The target is the FAD assembly factor SdhE from Gammaproteobacteria.

Target sequence: MDDAILLKKLRWRCRRGMRELDQLFEHYLDHEWAAAPTEEREVFLFLLDCEDDKLWRWFMGYEECPHAHAVPLLDRIRALKA

Starting antibody Fv: VH: EVQLVQSGAEVKKPGESLKISCKGSGYTSIRLIIGWVRQMPGKGLEWMGVILIGSSVTRYSPSFQGQVTISADKSITTAYLQWSSLKASDTAMYYCARNSVDVPGAGLNLWGQGTLVTVSS VL: DIVMTQTPLSSPVTLGQPASISCRSSQSLESDDGKTLLSWLQQRPGQPPRLLIYEVSKRASGVPDRFSGSGAGTDFTLKISRVEAEDVGVYYCMQHEFFPPTFGGGTKVEIK

Modelled complex:
Amino acid sequence: MDDAILLKKLRWRCRRGMRELDQLFEHYLDHEWAAAPTEEREVFLFLLDCEDDKLWRWFMGYEECPHAHAVPLLDRIRALKA
Amino acid sequence: EVQLVQSGAEVKKPGESLKISCKGSGYTSIRLIIGWVRQMPGKGLEWMGVILIGSSVTRYSPSFQGQVTISADKSITTAYLQWSSLKASDTAMYYCARNSVDVPGAGLNLWGQGTLVTVSS
Amino acid sequence: DIVMTQTPLSSPVTLGQPASISCRSSQSLESDDGKTLLSWLQQRPGQPPRLLIYEVSKRASGVPDRFSGSGAGTDFTLKISRVEAEDVGVYYCMQHEFFPPTFGGGTKVEIK
């Protein structure tokens, strides 16, 4: 279980091509990932697989996220300062 | 209960810099999502960009990218709109407005009182 | 960018009579979750905009029930069942389904 290798792979996955989302996800990796429980890490990986347009609408509150298990993490990422 | 209070009217000359503010007051500070909207004299509304106060992540309308800077100070729940060099065409009313994550789909559901910016020689 | 076209540009209405405002988007605003992020704003003279209707037909808090919204796809309507003096102002539709959010050009409602 090599967290350093995993973290490098996750940073590459955070580079989605939409700068605003990249910033939000990289803030989480920088400040929260290391101390995050397994369940929250799984939710983060789930969010990384979601479409950019959907993620943006959820972060902005334009649309309610249909994935109730992800809502708490969306709230935290939305407020997280770099 | 929650209010958006904007800074006062500004009279400036072309080439001057300006930073106007939008302060959120009430119970929610770091979840505040603030958009900026321009209304040129006698014209309609134009969406300029948005900032997530907590993360300072910003996104601009293509029409305004590179023309203004949106920033925030989360410690005082304040968003800013800033010009490095004003033009006469920047003369307009500027509104801040909030999205609410508690009422998804509502869009800009709370508006500030507006800041009139006049740029003339 | 999605163009929002409002008609009429001006709607003079006799007090107590209905008003109807049309908004057409340059492409469909339907999303795959069945929600349509189309709002109506009211701007009274000398005041900031105020949210009236969101998600096509949902009234914002404190908005009288004489205001109603309807529509789907590219065609949307705001109706005021009985216009009151306080309803004078400019009404804007706004979409935030697609980035960037865009507004209609506005419809001025005035008493005649």

Every structure and outcome here is a computed prediction, with nothing measured in a laboratory.

The first mutant has tryptophan in place of L:Leu37, a CDR-L1 residue resting against target Tyr62 (H: and L: mark the heavy and light chains, each numbered sequentially, and unprefixed residues belong to SdhE). Its predicted binding resembles that of the starting design, which we keep. The indole leaves Tyr62 to lie against Glu63 and hydrogen bond to it, apparently an even trade.

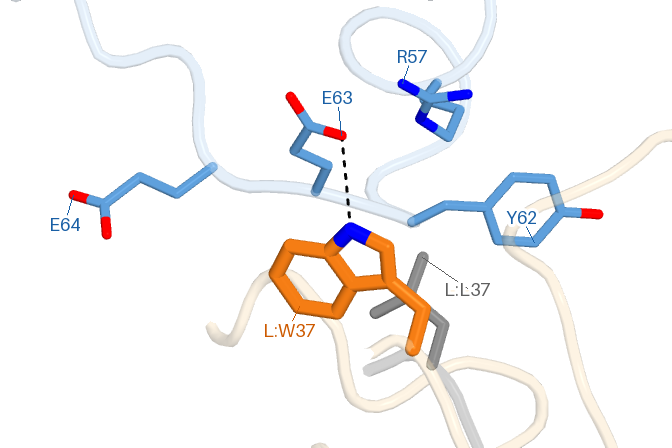
Tryptophan in place of L:Leu37 near Tyr62 and Glu63, with the old side chain gray, the new one orange and target residues blue. Each close-up shows one of several predicted models, with close polar atoms joined by dashes; the discussion ignores those that don't recur across predictions.

Next we examine leucine in place of L:Glu97, in CDR-L3, where the glutamate only grazes Arg57. Predicted binding is greatly enhanced, and this becomes the best design so far. The leucine packs against Arg57 and its backbone hydrogen bonds to that residue, while L:Ser31 gains a hydrogen bond to Glu63 and L:Leu37 comes off Tyr62. The glutamate makes no salt bridge here, so a nonpolar group along the arginine's aliphatic stem is probably more useful.

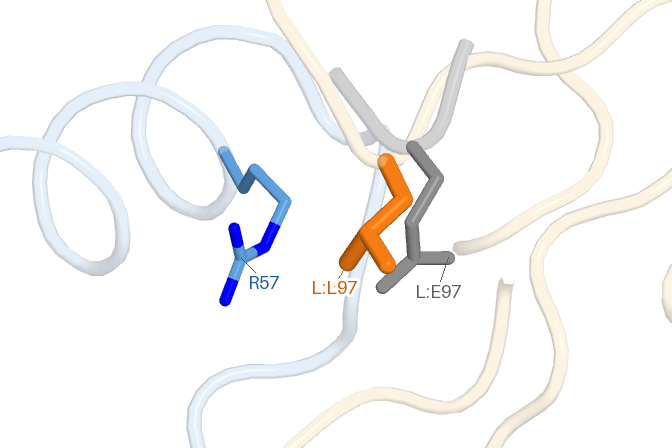
Leucine in place of L:Glu97, beside Arg57.

Serine in place of L:Leu97 shortens the side chain that now lies on Arg57. It probably impairs binding, going by the prediction, so leucine stays. Serine hardly reaches the arginine, and the backbone hydrogen bond goes, as do the L:Ser31 bond to Glu63 and the salt bridge from L:Asp32 to Lys54. Evidently, removing the glutamate's charge does not account for all of leucine's benefit.

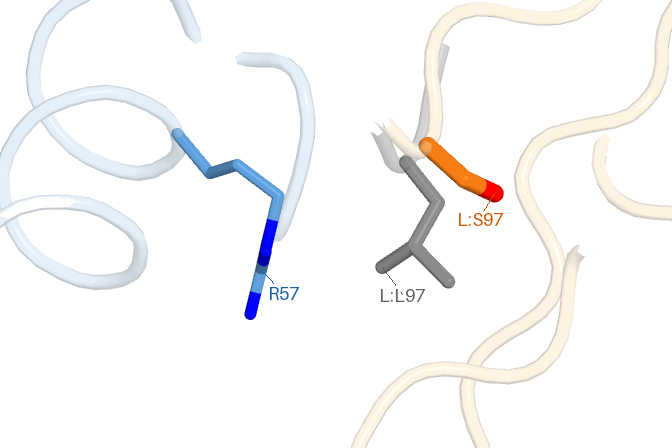
Serine in place of L:Leu97, beside Arg57.

In CDR-H3, tyrosine in place of H:Val101 comes with methionine in place of H:Gly105. The valine leans on Arg78, and the glycine forms main-chain hydrogen bonds with Gly61 and Tyr62. Computed affinity falls steeply relative to the best design so far. The tyrosine contacts Gly61 and Arg78 and hydrogen bonds to the latter, but the methionine loses the backbone pairing. That close approach may require glycine, although the substitutions are not separated.

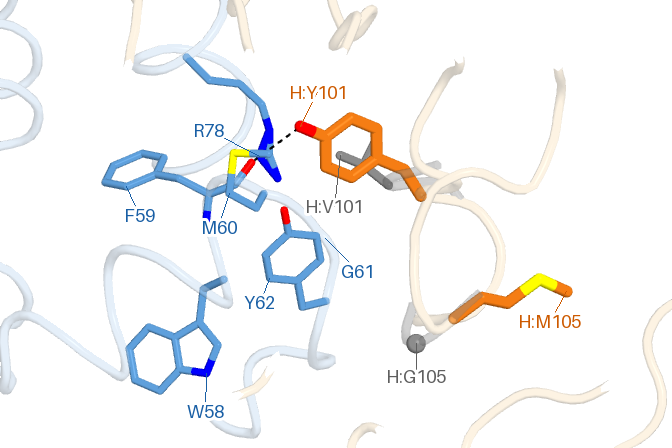
Tyrosine in place of H:Val101 and methionine in place of H:Gly105, with Gly61, Tyr62 and Arg78.

Another mutant combines arginine in place of H:Val57, which sits against Glu20 and Leu24 from CDR-H2, with glutamine in place of L:Ser31, the CDR-L1 partner of Glu63. Modelling suggests that the antibody loses a great deal of affinity. No reliable pose emerges, so there are no new contacts to interpret, though either longer side chain could be crowding its site.

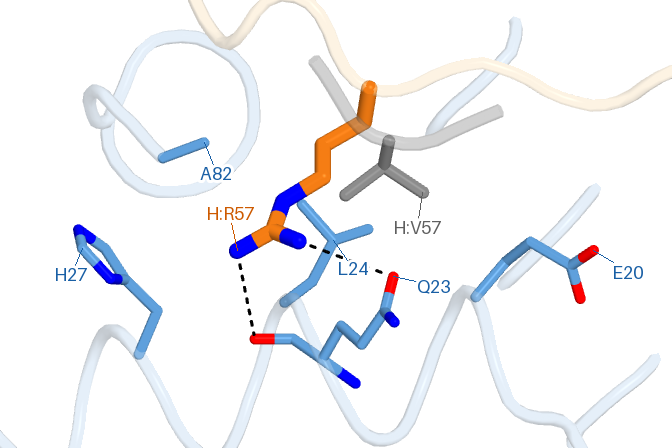
Arginine in place of H:Val57, near Glu20, Gln23 and Leu24.

Now take alanine in place of H:Thr58 in CDR-H2, with phenylalanine in place of L:Ala60 in CDR-L2. The threonine just brushes Glu20, and the light-chain alanine has no consistent partner on SdhE. This mutant is predicted to outperform the best design so far, and both substitutions are carried forward. Neither position changes its contact with the target, so the interface does not explain the gain.

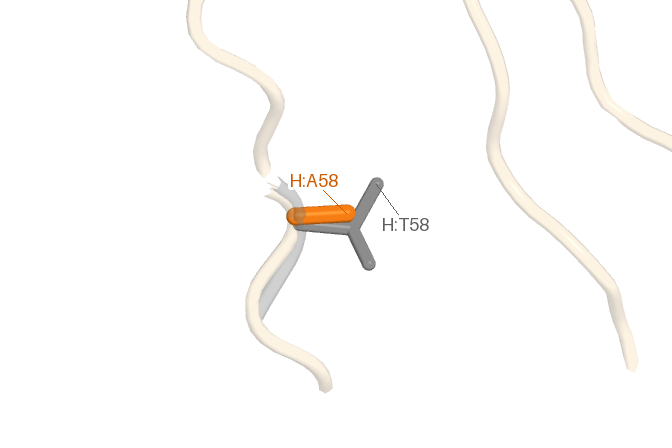
Alanine in place of H:Thr58, with no target residue near enough to draw.

On that background come isoleucine in place of H:Leu52 and histidine in place of L:Phe98. The CDR-H2 leucine nestles among Leu24, Met60 and Arg78, whereas the CDR-L3 phenylalanine makes no lasting target contact. Predicted binding surpasses that of the best design so far, and both are kept. Isoleucine has the same neighbours, and histidine stays off the target. H:Ser55 gains a main-chain hydrogen bond with Arg78, while H:Ile33 loses touch with that residue and L:Leu97 gives up its backbone bond to Arg57. The branched isoleucine may seat the loop differently, but neither substitution can be credited alone.

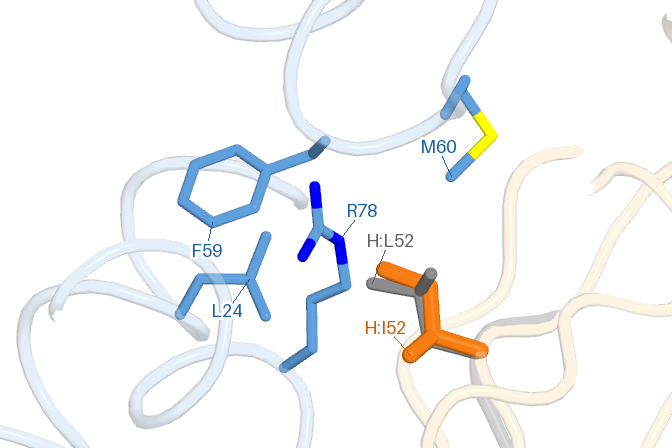
Isoleucine in place of H:Leu52, among Leu24, Phe59, Met60 and Arg78.

Here we examine threonine in place of L:Leu97, whose side chain still lies along Arg57. Modelled binding is diminished. Threonine makes only glancing contact, and although L:Asp33 picks up a salt bridge to Arg57, the links from L:Ser31 to Glu63 and from L:Asp32 to Lys54 disappear. As with serine, a short polar residue seems unable to supply the packing that also helps position CDR-L1.

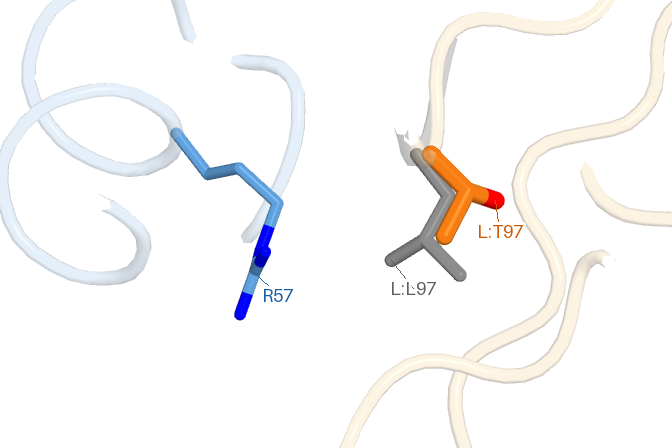
Threonine in place of L:Leu97, beside Arg57.

Histidine in place of H:Ala58, at the fringe of Glu20, is paired with tyrosine in place of H:Val101, which rests on Arg78. The pair probably impairs binding, according to the model. Both positions keep their partners and H:Asn99 engages Tyr62, but H:Arg59 loses its salt bridge to Glu20 and H:Pro104 leaves Glu63. Tyrosine at H:101 is suspect after appearing in another losing mutant, though it is untested alone.

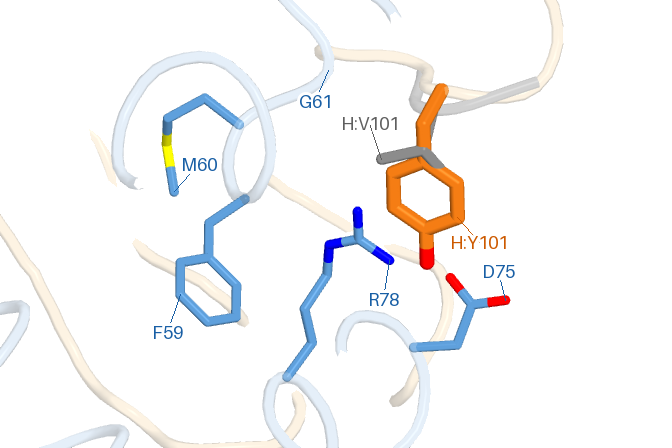
Tyrosine in place of H:Val101, near Gly61, Asp75 and Arg78.

Tryptophan in place of H:Arg59 alters a CDR-H2 residue that lies across Met18, Glu20 and Trp56 and forms a salt bridge with Glu20. Predicted affinity decreases relative to the best design so far. The indole keeps those neighbours and adds Leu24 and Met60, yet it cannot pair with the carboxylate. The extra hydrophobic contact apparently does not repay the lost charge interaction.

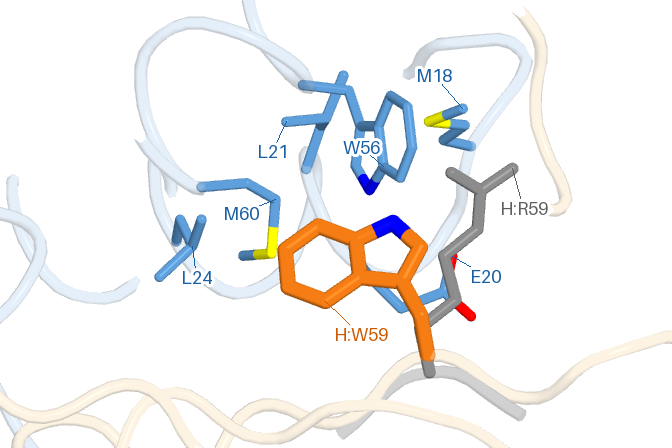
Tryptophan in place of H:Arg59, with Met18, Glu20, Leu24, Trp56 and Met60.

Also in CDR-H2, we have tryptophan in place of H:Val50 and isoleucine in place of H:Gly54. The valine meets Trp56 and Met60, while the glycine skims the stretch from Arg78 to Lys81. Modelling suggests a large loss of affinity, and the antibody cannot be placed with confidence. Both substitutions add considerable bulk, so a clash at either site is plausible.

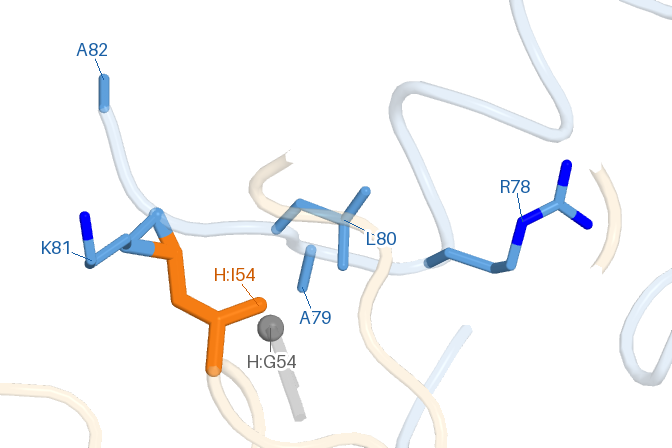
Isoleucine in place of H:Gly54, alongside Arg78 through Ala82.

We then assess tyrosine in place of H:Ser100, a CDR-H3 residue in marginal contact with Gly61. The mutant is predicted to perform like the best design so far and is not adopted. The ring finds no stable partner on SdhE, which probably explains the indifference, despite some added packing by H:Arg31, H:Asn99 and H:Val101.

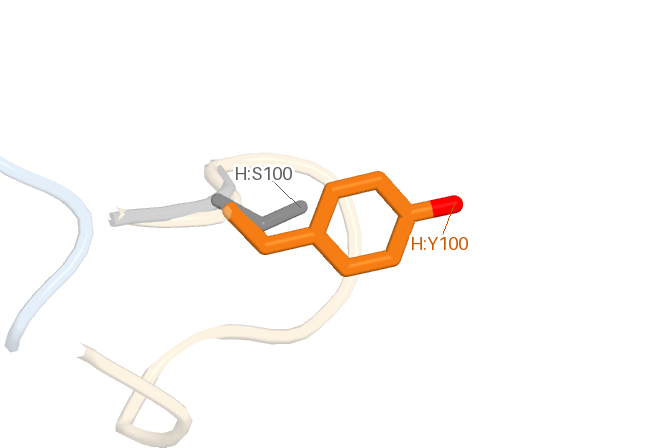
Tyrosine in place of H:Ser100, with no target residue within drawing range.

Valine in place of H:Ile30, the CDR-H1 contact to Ala79, accompanies isoleucine in place of L:Ser31, which hydrogen bonds to Glu63. Computed binding resembles that of the best design so far, which stands. Valine still reaches Ala79, and the new isoleucine packs against Glu63 as H:Pro104 comes away from it. The serine's hydrogen bond therefore looks replaceable, at least in this pairing.

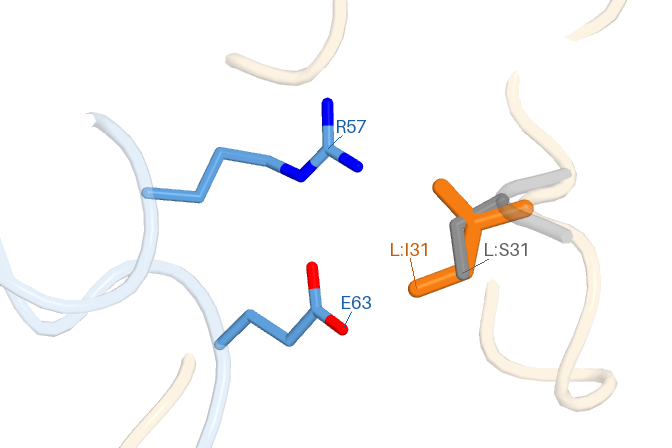
Isoleucine in place of L:Ser31, near Arg57 and Glu63.

Consider serine in place of H:Ile30 together with arginine in place of H:Ser55. The isoleucine covers Ala79, and the CDR-H2 serine pairs its backbone with that of Arg78. Predicted binding is severely diminished, and no dependable complex is obtained. Losing nonpolar contact with Ala79 could be responsible, as could bringing a long, positive side chain close to Arg78.

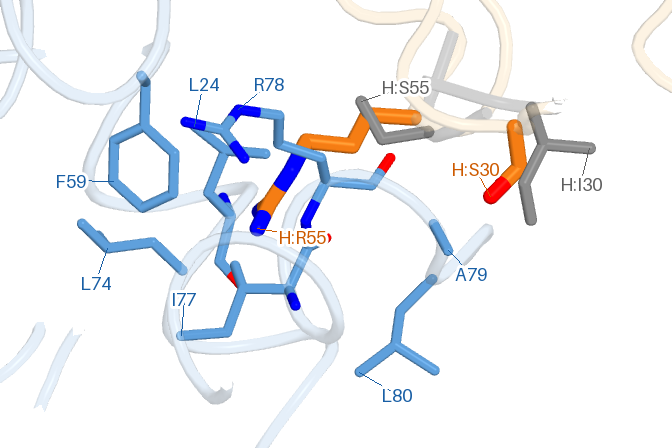
Arginine in place of H:Ser55 and serine in place of H:Ile30, laid onto the earlier design's pose near Leu24, Arg78 and Ala79.

Arginine in place of H:Ile33 changes the CDR-H1 residue that presses on Met60. By the prediction, it probably impairs binding badly. The model settles on no trustworthy pose, so the reason is inferred from the earlier complex: a long charged group would have to fit against a hydrophobic methionine, with the like charge of Arg78 nearby.

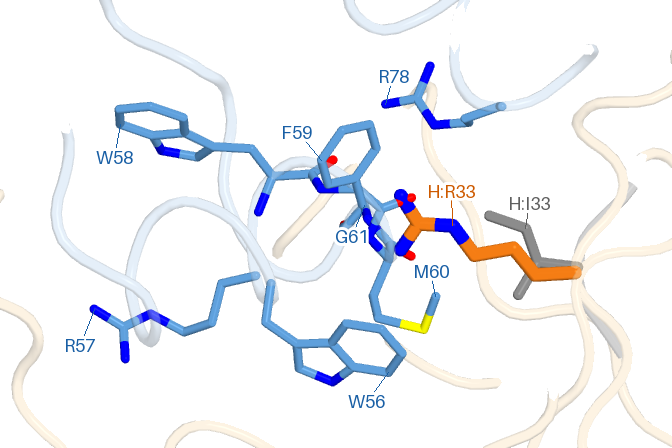
Arginine in place of H:Ile33, laid onto the earlier design's pose near Trp56, Met60 and Arg78.

Tryptophan in place of H:Arg31 is combined with lysine in place of H:Ser55. The CDR-H1 arginine forms a salt bridge with Asp75 while sitting close to Arg78, the serine's backbone partner. Expected affinity drops sharply relative to the best design so far. Tryptophan settles on Arg78 and Ala79, and lysine reaches Leu24 and hydrogen bonds to His27. However, the Asp75 and Glu20 salt bridges vanish, along with the backbone pairing at Arg78 and the hydrogen bond from framework residue H:Lys74 to Ala79. These polar losses likely outweigh the gains, whichever substitution causes them.

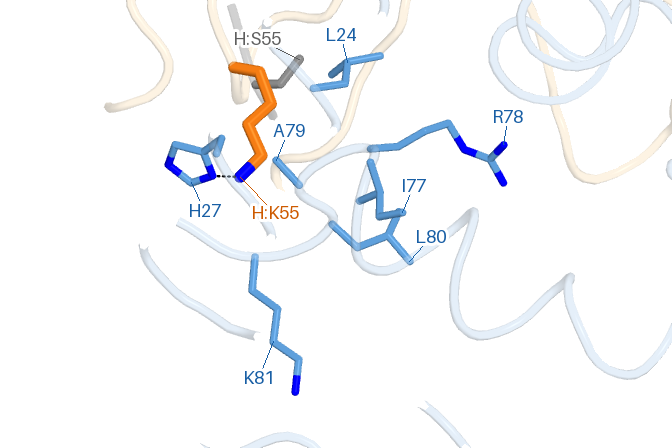
Lysine in place of H:Ser55, near Leu24, His27 and Arg78.

Phenylalanine in place of H:Arg59 returns us to the residue that bridges to Glu20 and touches Met18 and Trp56. Modelling suggests that much affinity is lost. The ring contacts Met18, Glu20, Leu21, Leu24 and Met60, but gives up both the salt bridge and Trp56. This again points to the charge, and the missing Trp56 contact may explain why phenylalanine fares worse than tryptophan.

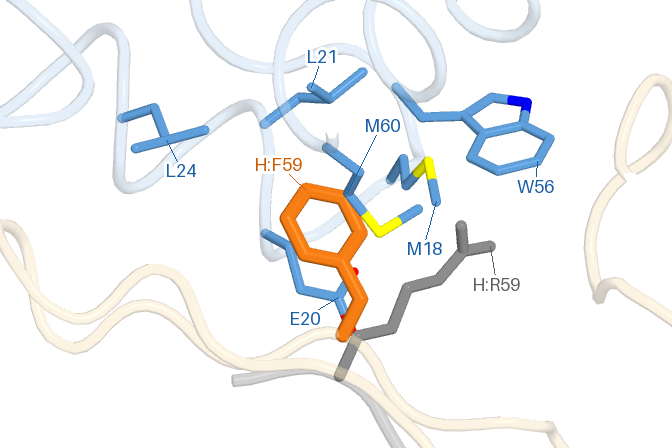
Phenylalanine in place of H:Arg59, with Met18, Glu20, Leu21, Leu24, Trp56 and Met60.

We also assess leucine in place of H:Ile52, which contacts Leu24, Met60 and Arg78, with phenylalanine in place of L:His96, the CDR-L3 neighbour of Tyr62. The mutant is predicted to perform like the best design so far, so neither is retained. Both residues keep the same partners. The hydrogen bonds from H:Ser55 and H:Lys74 are lost, perhaps offset by new packing of H:Asn99 on Tyr62 and L:Asp32 on Lys54.

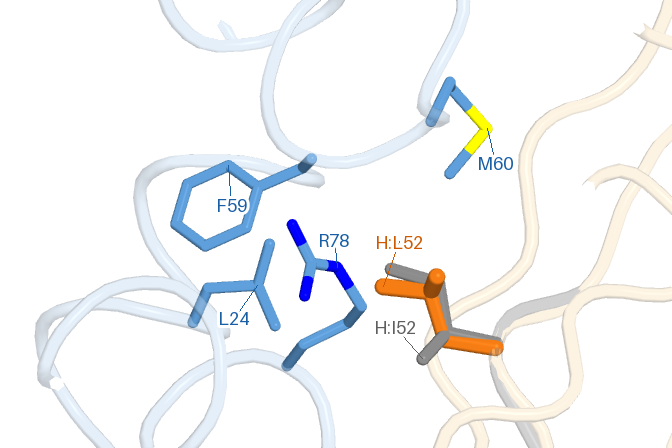
Leucine in place of H:Ile52, among Leu24, Phe59, Met60 and Arg78.

The best design overall carries H:Ile52, H:Ala58, L:Phe60, L:Leu97 and L:His98. It is predicted to bind far better than the starting Fv, through a confidently modelled interface.

Final sequence: VH: EVQLVQSGAEVKKPGESLKISCKGSGYTSIRLIIGWVRQMPGKGLEWMGVIIIGSSVARYSPSFQGQVTISADKSITTAYLQWSSLKASDTAMYYCARNSVDVPGAGLNLWGQGTLVTVSS VL: DIVMTQTPLSSPVTLGQPASISCRSSQSLESDDGKTLLSWLQQRPGQPPRLLIYEVSKRFSGVPDRFSGSGAGTDFTLKISRVEAEDVGVYYCMQHLHFPPTFGGGTKVEIK

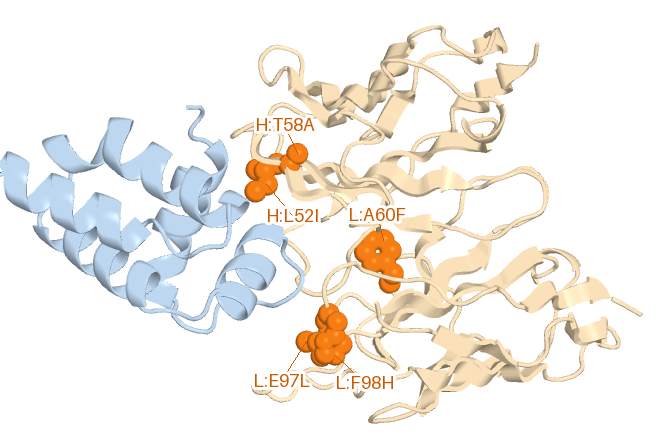
The whole final complex, with SdhE pale blue, the antibody pale orange and side chains that differ from the start as orange spheres.

Against SdhE, the predictions favor compact aliphatic residues at H:33, H:50, H:52 and H:57 over the patch formed by Leu24, Trp56 and Met60. Around that core they favor arginine at H:59, paired with Glu20, and leucine at L:97 along Arg57. The best model also keeps H:Arg31 opposite Asp75, CDR-L1 aspartates opposite Lys54, and small residues at H:55 and H:105, where the backbones meet, although the support for these is less direct. L:31, L:37, L:96 and H:100 appear more tolerant.

The predictions argue against arginine at H:33, aromatic rings at H:59, and glutamate or short polar residues at L:97. Added bulk at H:50, H:54, H:55, H:57, H:101 and H:105 also looks risky, though it appears only in paired substitutions. On this surface, a side chain that touches more of the target is not expected to help if it costs a well-placed salt bridge or backbone pairing.